Target, coproporphyrinogen III oxidase from Fusobacterium: MLIHCFKILGEKNEIYIEDNIILYIRETLKWIDTYNDEKLLQLNKGINYYGITYLDAKGIIHLKKILLGWKKLFQKAPSYFRLTGLFCFNINKREKIPYLKQELLSQLDSLINLCETAIKQNKIIYHGGI

Starting minibinder, 74 residues: AGTLKAKARYDEKTGSITAKVSPFPTAPPSSGLATITVDASDRVTVTNLDPRVDPAQLDRLIRRLEDVLERARA

Modelled complex:
């Protein structure tokens, strides 16, 4: 499973989100104003799937709100479910990725908690994509 | 046991993707269970492969990297 990493800029502690979760919610992440650079000079929309993204306080608040919405929806899911993933050319089908509900919720919670910490500290969040 | 995880990086200048496979979480990922590169000619290289890595999981990671690289080119 490919992963994305998130951390508060200047800190060593990283949290990891599985790529299939990022892909599933990706369209809603495009609503966030973000930056391509650490100095917050190059404005962008959403995360860079291929590359690095920086979020300031305003973007982190928006990300947290989006993630809380997804958490609320996934809390309604059965204990075991599958997410539709990427189309796999070698089998001519979309991947169906199995998840334990609590494992998916735990990853969402880890990122929500990172957002809360960054907001309290008035710090930047770094996203490392593919 | 568990699913292999990899942190991948696409290099737009070379058209290649490199992934470091780890038992996760490893921070920093200075050493891992394998390094996989898919180059612009779709050649796959696996280096530093730990013999404990499940070949079926390694194959699934390679195919995932090929799909992600294909989408980067589109």
């Amino acid at each position: 499973m490919l992963i994305h990493c998130f951390k508060i800029l200047g800190e060593k502690n990283e949290i990891y989100i599985e790529d299939n979760i990022i892909l599933y919610i990706r369209e809603t992440l495009k609503w966030i104003d973000t930056y391509n650079d650490e100095k917050l000079l190059q404005l962008n929309k959403g995360i860079n799937y291929y590359g690095i993204t920086y979020l300031d306080a305003k973007g982190i608040i928006h990300l947290k709100k989006i993630l809380l919405g997804w958490k609320k929806l996934f809390q309604k899911a059965p204990s075991y479910f599958r997410l539709t993933g990427l189309f796999c050319f070698n089998i001519n089908k979309r991947e169906k990725i199995p998840y334990l509900k609590q494992e998916l919720l735990s990853q969402l919670d880890s990122l929500i908690n990172l957002c809360e910490t960054a907001i309290k500290q008035n710090k930047i969040i770094y996203h490392g994509g593919i | 046991a568990g699913t292999l995880k990899a942190k991948a990086r696409y290099d737009e200048k070379t058209g290649s993707i490199t992934a470091k496979v780890s038992p996760f979480p490893t921070a920093p990922p200075s050493s891992g269970l394998a390094t996989i590169t898919v180059d612009a000619s779709d050649r796959v290289t696996v280096t530093n492969l730990d013999p404990r890595v499940d070949p079926a999981q390694l194959d699934r990671l390679i195919r995932r990297l090929e799909d992600v690289l294909e989408r980067a080119r589109a």

The binder's first strand pairs with the backbone of target Met1 and Ile3. Its helix lies against target Leu2, Tyr50, Leu86 and Phe89, while binder Arg64 forms salt bridges with target Asp19 and Glu95. All structures and outcomes described here come from computation rather than measurement. Each variant derives from the best design so far, called the parent.

## Variant 1

The complex formed by the target and the binder bearing p.Ala8Gly, p.Leu61Met and p.Ala72Ser is predicted to be far looser than with the parent. The original residues contact target Ile130, Met1 and Tyr50, respectively. No reliable pose emerges, although glycine may loosen the strand and serine may suit the aromatic neighbor poorly.

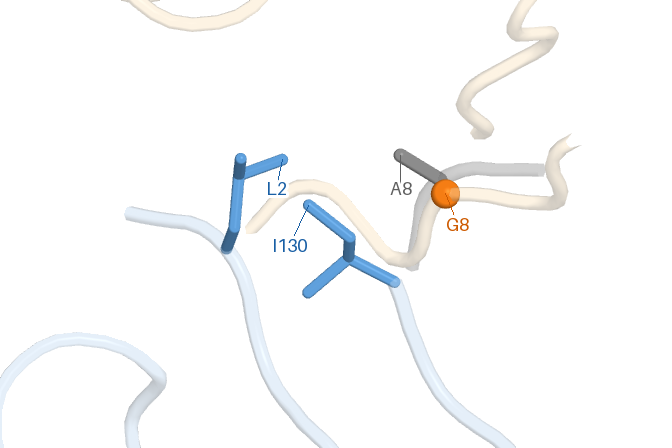
Binder p.Ala8Gly (old side chain gray, new orange) near target Leu2 and Ile130 (blue). Dashes in these pictures mark polar contacts in a single prediction; a bond that most other predictions lack is treated as absent in the text.

## Variant 2

For the binder carrying p.Arg9Asn, p.Ala27Lys and p.Ala72Ile, predicted association is strongly disfavored relative to the parent. Lys27 gains a hydrogen bond to target Asn13, and Ile72 still meets target Tyr50. However, binder Tyr10 loses its Tyr50 contact, and binder Val68 and Arg64 lose hydrogen bonds, suggesting that the bulkier isoleucine shifts the helix.

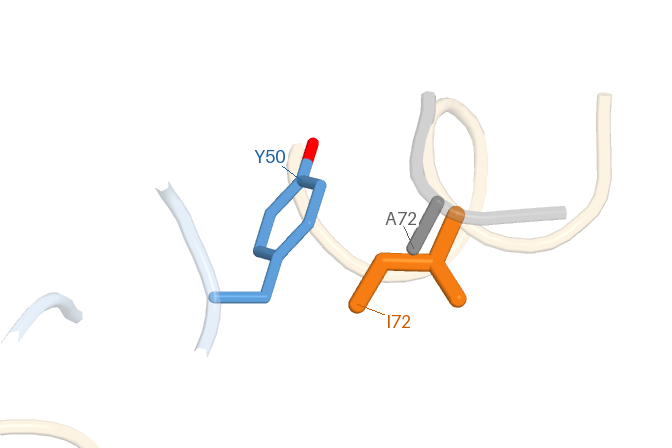
Binder p.Ala72Ile beside target Tyr50.

## Variant 3

When p.Phe24Ile, p.Val68Phe and p.Glu70Trp are introduced, the modelled complex is much weaker. The parent residues rest against target Tyr16, Tyr50 and Phe89, respectively. Large rings may crowd the helix face, but the variant cannot be placed reliably.

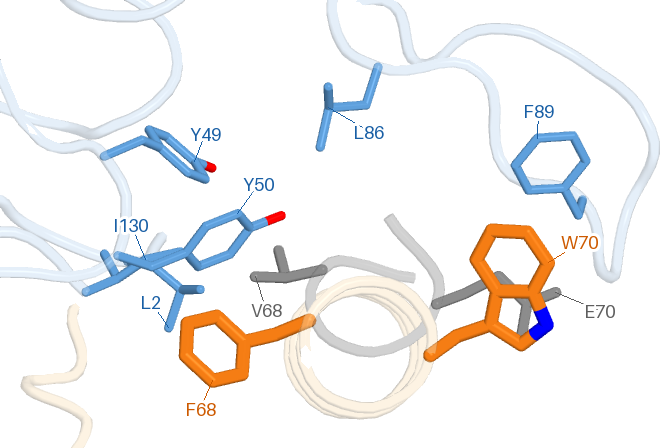
Binder p.Val68Phe and p.Glu70Trp near target Tyr49, Tyr50, Leu86 and Phe89.

## Variant 4

Within the binder, the p.Leu4Lys and p.Asp67Thr changes greatly decrease predicted affinity. Leu4 bonds to target Met1 through its backbone, and Asp67 only grazes target Cys88 and Phe89. These contacts do not explain the loss, and the new pose is uncertain.

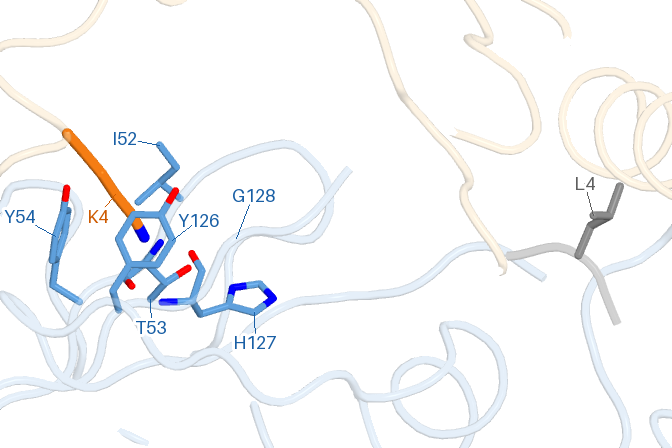
Binder p.Leu4Lys, overlaid on the parent's pose, near target Ile52, Tyr54 and Tyr126.

## Variant 5

Introducing p.Leu4Val, p.Ala27Tyr and p.Ala72Gln into the binder sharply lowers its computed affinity. The original residues pair with target Met1, brush target Tyr16 and nestle against target Tyr50, respectively. Glutamine may be too large beside Tyr50, though no dependable structure confirms this.

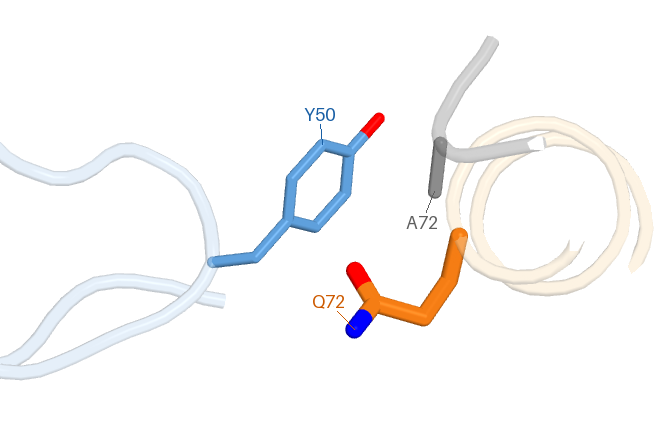
Binder p.Ala72Gln beside target Tyr50.

## Variant 6

Once p.Leu4Asp, p.Tyr10His and p.Phe24Lys are introduced, the predicted interaction weakens greatly. Binder Tyr10 and Phe24 originally meet target Tyr50 and Tyr16. The pose is unresolved, but more polar replacements may sacrifice this aromatic packing, and aspartate generally suits strands poorly.

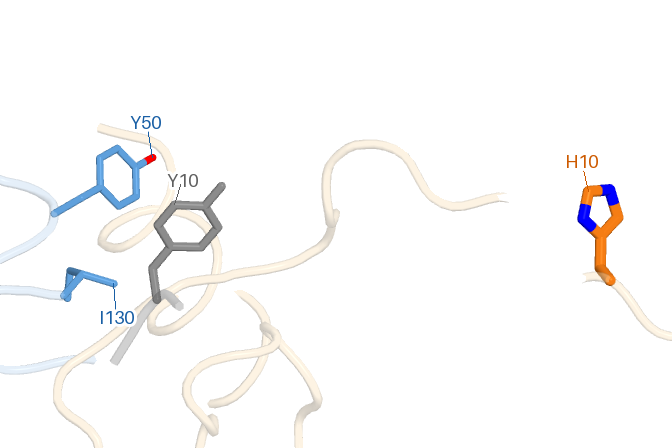
Binder p.Tyr10His, overlaid on the parent's pose, near target Tyr50 and Ile130.

## Variant 7

The complex with the binder bearing p.Lys7Tyr and p.Arg64Asn is expected to be far looser than with the parent. Lys7 originally hydrogen-bonds to the backbone of target Gly128 and Gly129, while Arg64 bridges target Asp19 and Glu95. The new contacts are uncertain, but short, neutral asparagine cannot supply those salt bridges.

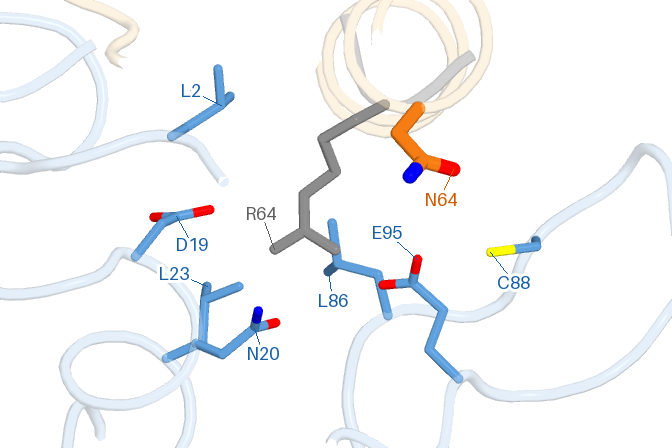
Binder p.Arg64Asn, overlaid on the parent's pose, near target Asp19, Asn20 and Glu95.

## Variant 8

For the binder carrying p.Lys7Leu, p.Arg63Gln and p.Leu65Lys, modelled association is heavily disfavored. No credible pose results. Leucine cannot reproduce the side-chain hydrogen bonds of Lys7, and Lys65 puts charge where leucine meets target Leu2; either could contribute.

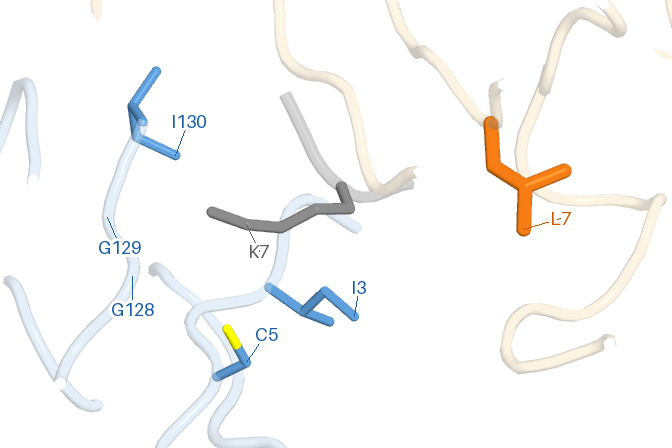
Binder p.Lys7Leu, overlaid on the parent's pose, near target Ile3, Gly128 and Gly129.

## Variant 9

When p.Leu4Val and p.Arg63Tyr are introduced, the predicted complex is much weaker. Leu4 contributes backbone pairing with target Met1, and Arg63 scarcely reaches target Asn90. With the variant's placement uncertain, these contacts leave the result unexplained.

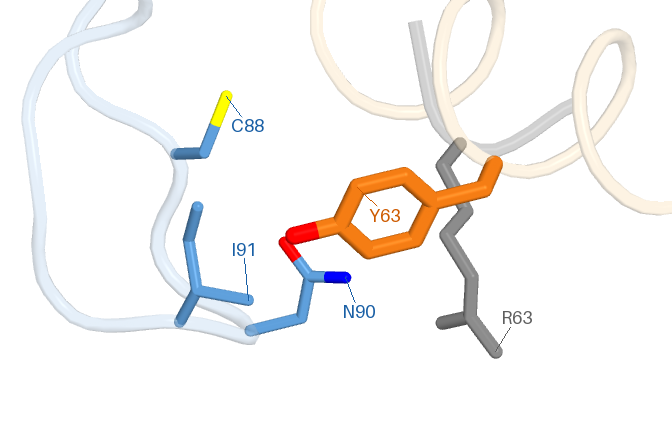
Binder p.Arg63Tyr, overlaid on the parent's pose, near target Cys88, Asn90 and Ile91.

## Variant 10

Within the binder, the p.Ala8Leu and p.Phe24Thr changes steeply decrease computed affinity. Leucine may overfill the space alanine occupies against target Ile130, while threonine removes the ring that meets target Tyr16. No trustworthy pose distinguishes these possibilities.

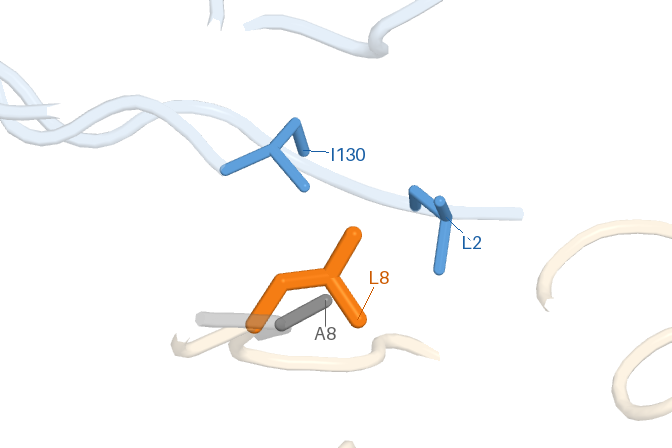
Binder p.Ala8Leu, overlaid on the parent's pose, near target Leu2 and Ile130.

## Variant 11

Introducing p.Leu61Met and p.Ala74Gln into the binder raises its predicted affinity. Met61 retains leucine's contact with target Met1, position 74 remains without a stable partner, and binder Lys5 loses its packing against target Ile3. Flexible methionine may fit better, but the contacts do not explain the gain. This variant becomes the parent.

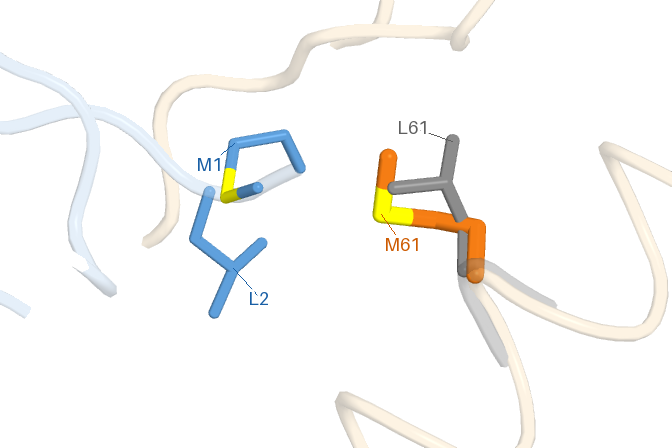
Binder p.Leu61Met near target Met1 and Leu2.

## Variant 12

Once p.Arg9Trp, p.Arg64Gly and p.Ala72Ile are introduced, the modelled interaction weakens severely. No convincing pose remains. Glycine removes the salt bridges to target Asp19 and Glu95 and may destabilize the helix, while isoleucine may again crowd target Tyr50.

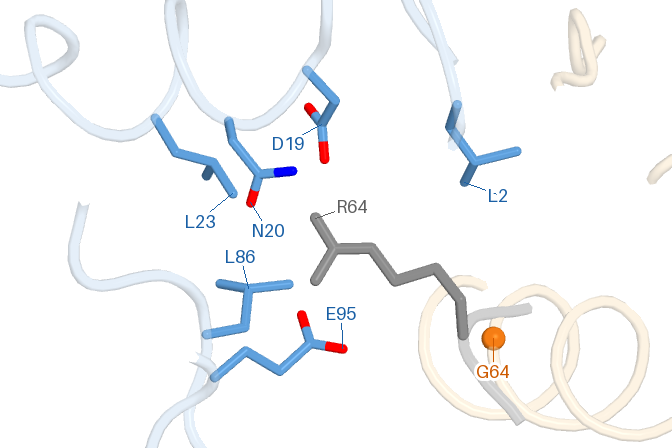
Binder p.Arg64Gly near target Asp19, Asn20 and Glu95.

## Variant 13

The complex with the binder bearing p.Ala1Lys, p.Asp67Leu and p.Arg71His is predicted to be tighter than with the parent. Leu67 replaces an unengaged aspartate and meets target Leu86 and Cys88. His71 keeps arginine's Leu86 contact, adds target Phe87 and Phe89, and hydrogen-bonds to the Phe87 backbone. Lys1 has no lasting contact, so better coverage of this hydrophobic patch plausibly explains the gain. All three mutations carry forward.

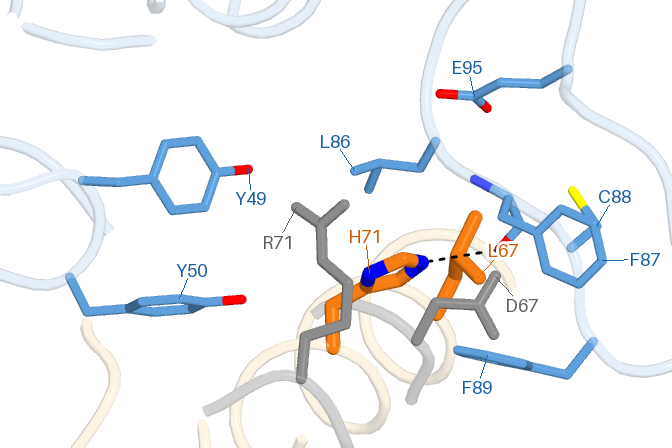
Binder p.Arg71His and p.Asp67Leu near target Leu86, Phe87, Cys88 and Phe89.

## Variant 14

For the binder carrying p.Leu4Tyr, p.Met61Glu and p.Glu70Phe, computed association is strongly disfavored. In the parent, Leu4 and Met61 engage target Met1, and Glu70 meets target Phe89. A carboxylate beside nonpolar Met1 may be costly, although the new geometry is uncertain.

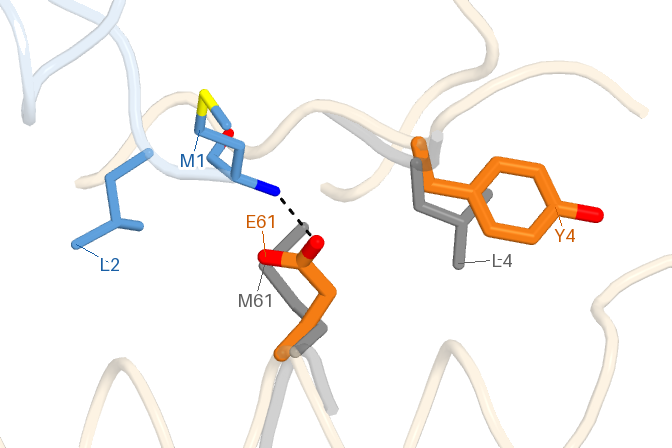
Binder p.Met61Glu and p.Leu4Tyr near target Met1 and Leu2.

## Variant 15

When p.Lys5Tyr, p.Ala6Met and p.Lys7Arg are introduced, the predicted complex is tighter. Tyr5 trades a salt bridge with target Glu18 for packing against target Met1, Ile3 and Tyr16. Met6 preserves the strand pairing and reaches target Leu2, which binder Ala8, Leu65 and Val68 cease to pack against. Arg7 keeps target Ile3 and adds target Cys5 and a salt bridge to target Glu14. The strand's broader side-chain coverage probably helps, and all three mutations enter the parent.

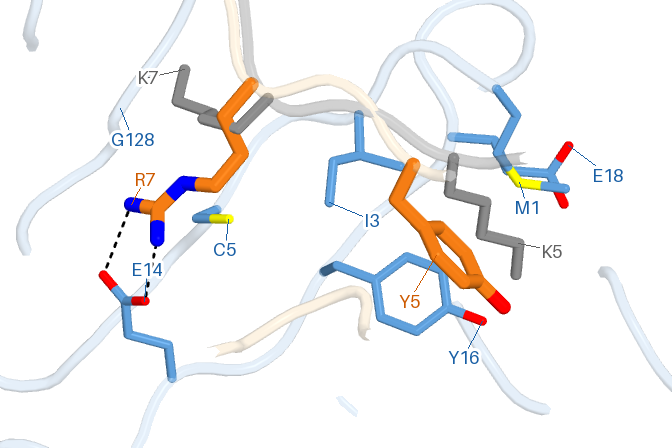
Binder p.Lys7Arg and p.Lys5Tyr near target Ile3, Glu14, Tyr16 and Glu18.

## Variant 16

Within the binder, the p.Arg7Ile, p.Tyr10Trp and p.Arg64Lys changes decrease predicted affinity. Ile7 retains packing but loses the salt bridge to target Glu14, and Trp10 loses a backbone hydrogen bond to target Ile130. Lys64 preserves the salt bridges but not the hydrogen bond to target Asn20. These polar losses may together explain the decline.

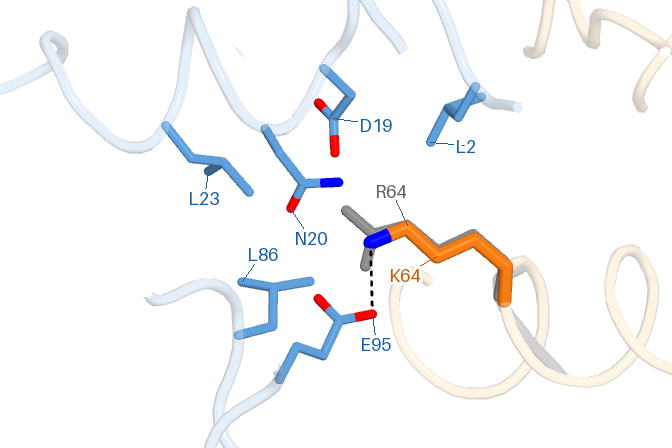
Binder p.Arg64Lys near target Asp19, Asn20 and Glu95.

## Variant 17

Introducing p.Val68Thr, p.His71Met and p.Gln74Tyr into the binder lowers its expected affinity. Thr68 keeps the backbone hydrogen bond to target Tyr50 but loses packing there. Met71 exchanges target Phe87 and Phe89 for Leu23 and Tyr49, and Tyr74 loses the Phe89 contact that glutamine makes in the parent. Uncovering these aromatic residues probably outweighs the new contacts.

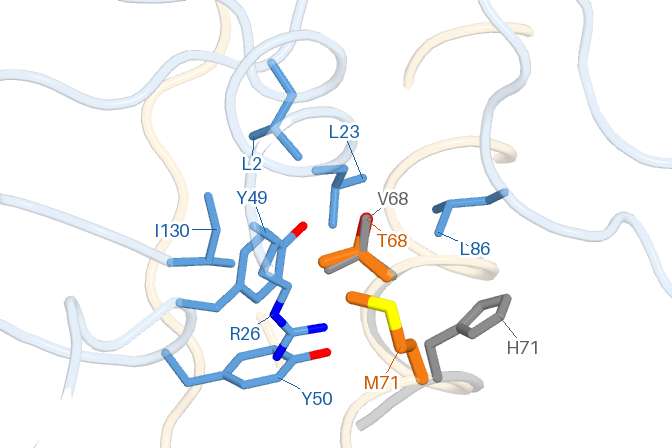
Binder p.Val68Thr and p.His71Met near target Leu23, Tyr49, Tyr50 and Leu86.

## Variant 18

Once p.Arg7Val and p.Ala8Met are introduced, the computed interaction weakens greatly. Valine cannot form the salt bridge to target Glu14, and methionine may not fit where alanine skims target Leu2 and Ile130. Without a reliable pose, both explanations remain tentative.

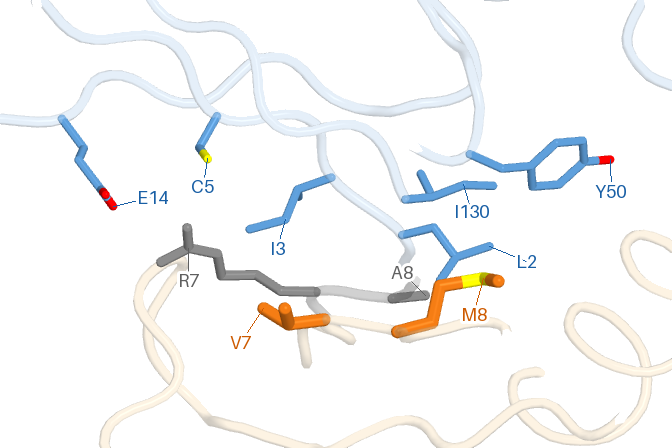
Binder p.Arg7Val and p.Ala8Met near target Leu2, Ile3, Glu14 and Ile130.

## Variant 19

The complex with the binder bearing p.Met6His, p.Pro25Lys and p.Leu67Ile is predicted to be far looser than with the parent. His6 keeps the strand pairing and adds hydrogen bonds to the backbone of target Met1 and Leu2, while Lys25 still meets target Tyr16. Binder Ile67 and Thr26 lose contact with target Glu95 and Glu14, respectively. These modest changes do not readily explain so large a decline.

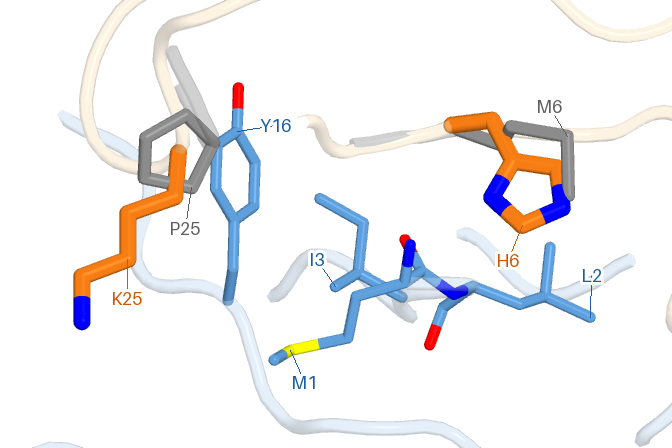
Binder p.Met6His and p.Pro25Lys near target Met1, Leu2, Ile3 and Tyr16.

## Final design

Variant 15 is the best overall and is predicted to bind far better than the starting design. It combines p.Ala1Lys, p.Lys5Tyr, p.Ala6Met, p.Lys7Arg, p.Leu61Met, p.Asp67Leu, p.Arg71His and p.Ala74Gln, and its interface is modelled with confidence.

Final sequence: KGTLYMRARYDEKTGSITAKVSPFPTAPPSSGLATITVDASDRVTVTNLDPRVDPAQLDRMIRRLELVLEHARQ

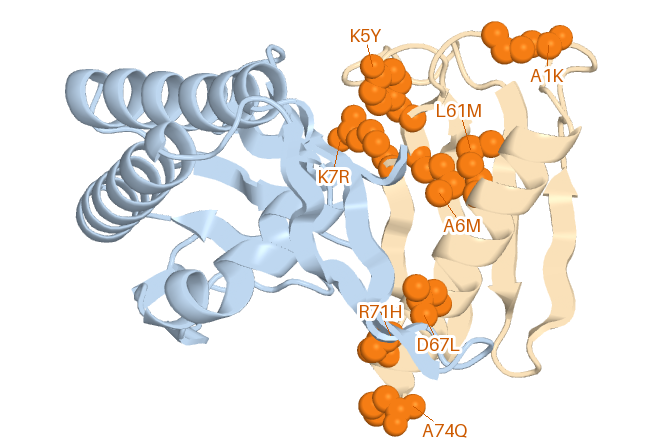
The final complex, with the target pale blue, the binder pale orange and side chains that differ from the start as orange spheres.

The predictions favor a binder strand whose positions 4 and 6 pair with target Met1 and Ile3. Along it, they favor an aromatic residue at 5, a flexible hydrophobic residue at 6 against target Leu2, arginine at 7 toward target Glu14, and tyrosine at 10 against target Tyr50. On the binder helix, they favor Arg64 between target Asp19 and Glu95, Leu67 and His71 over the target's Leu86 to Phe89 patch, and compact, nonpolar Val68 and Ala72 beside target Tyr50.

Disfavored designs remove the positive charge at binder position 7 or 64, introduce charge at 61 or 65, or replace Leu4, Ala8, Phe24 or Ala72. Because every variant combines mutations, each of these single-position preferences remains an inference.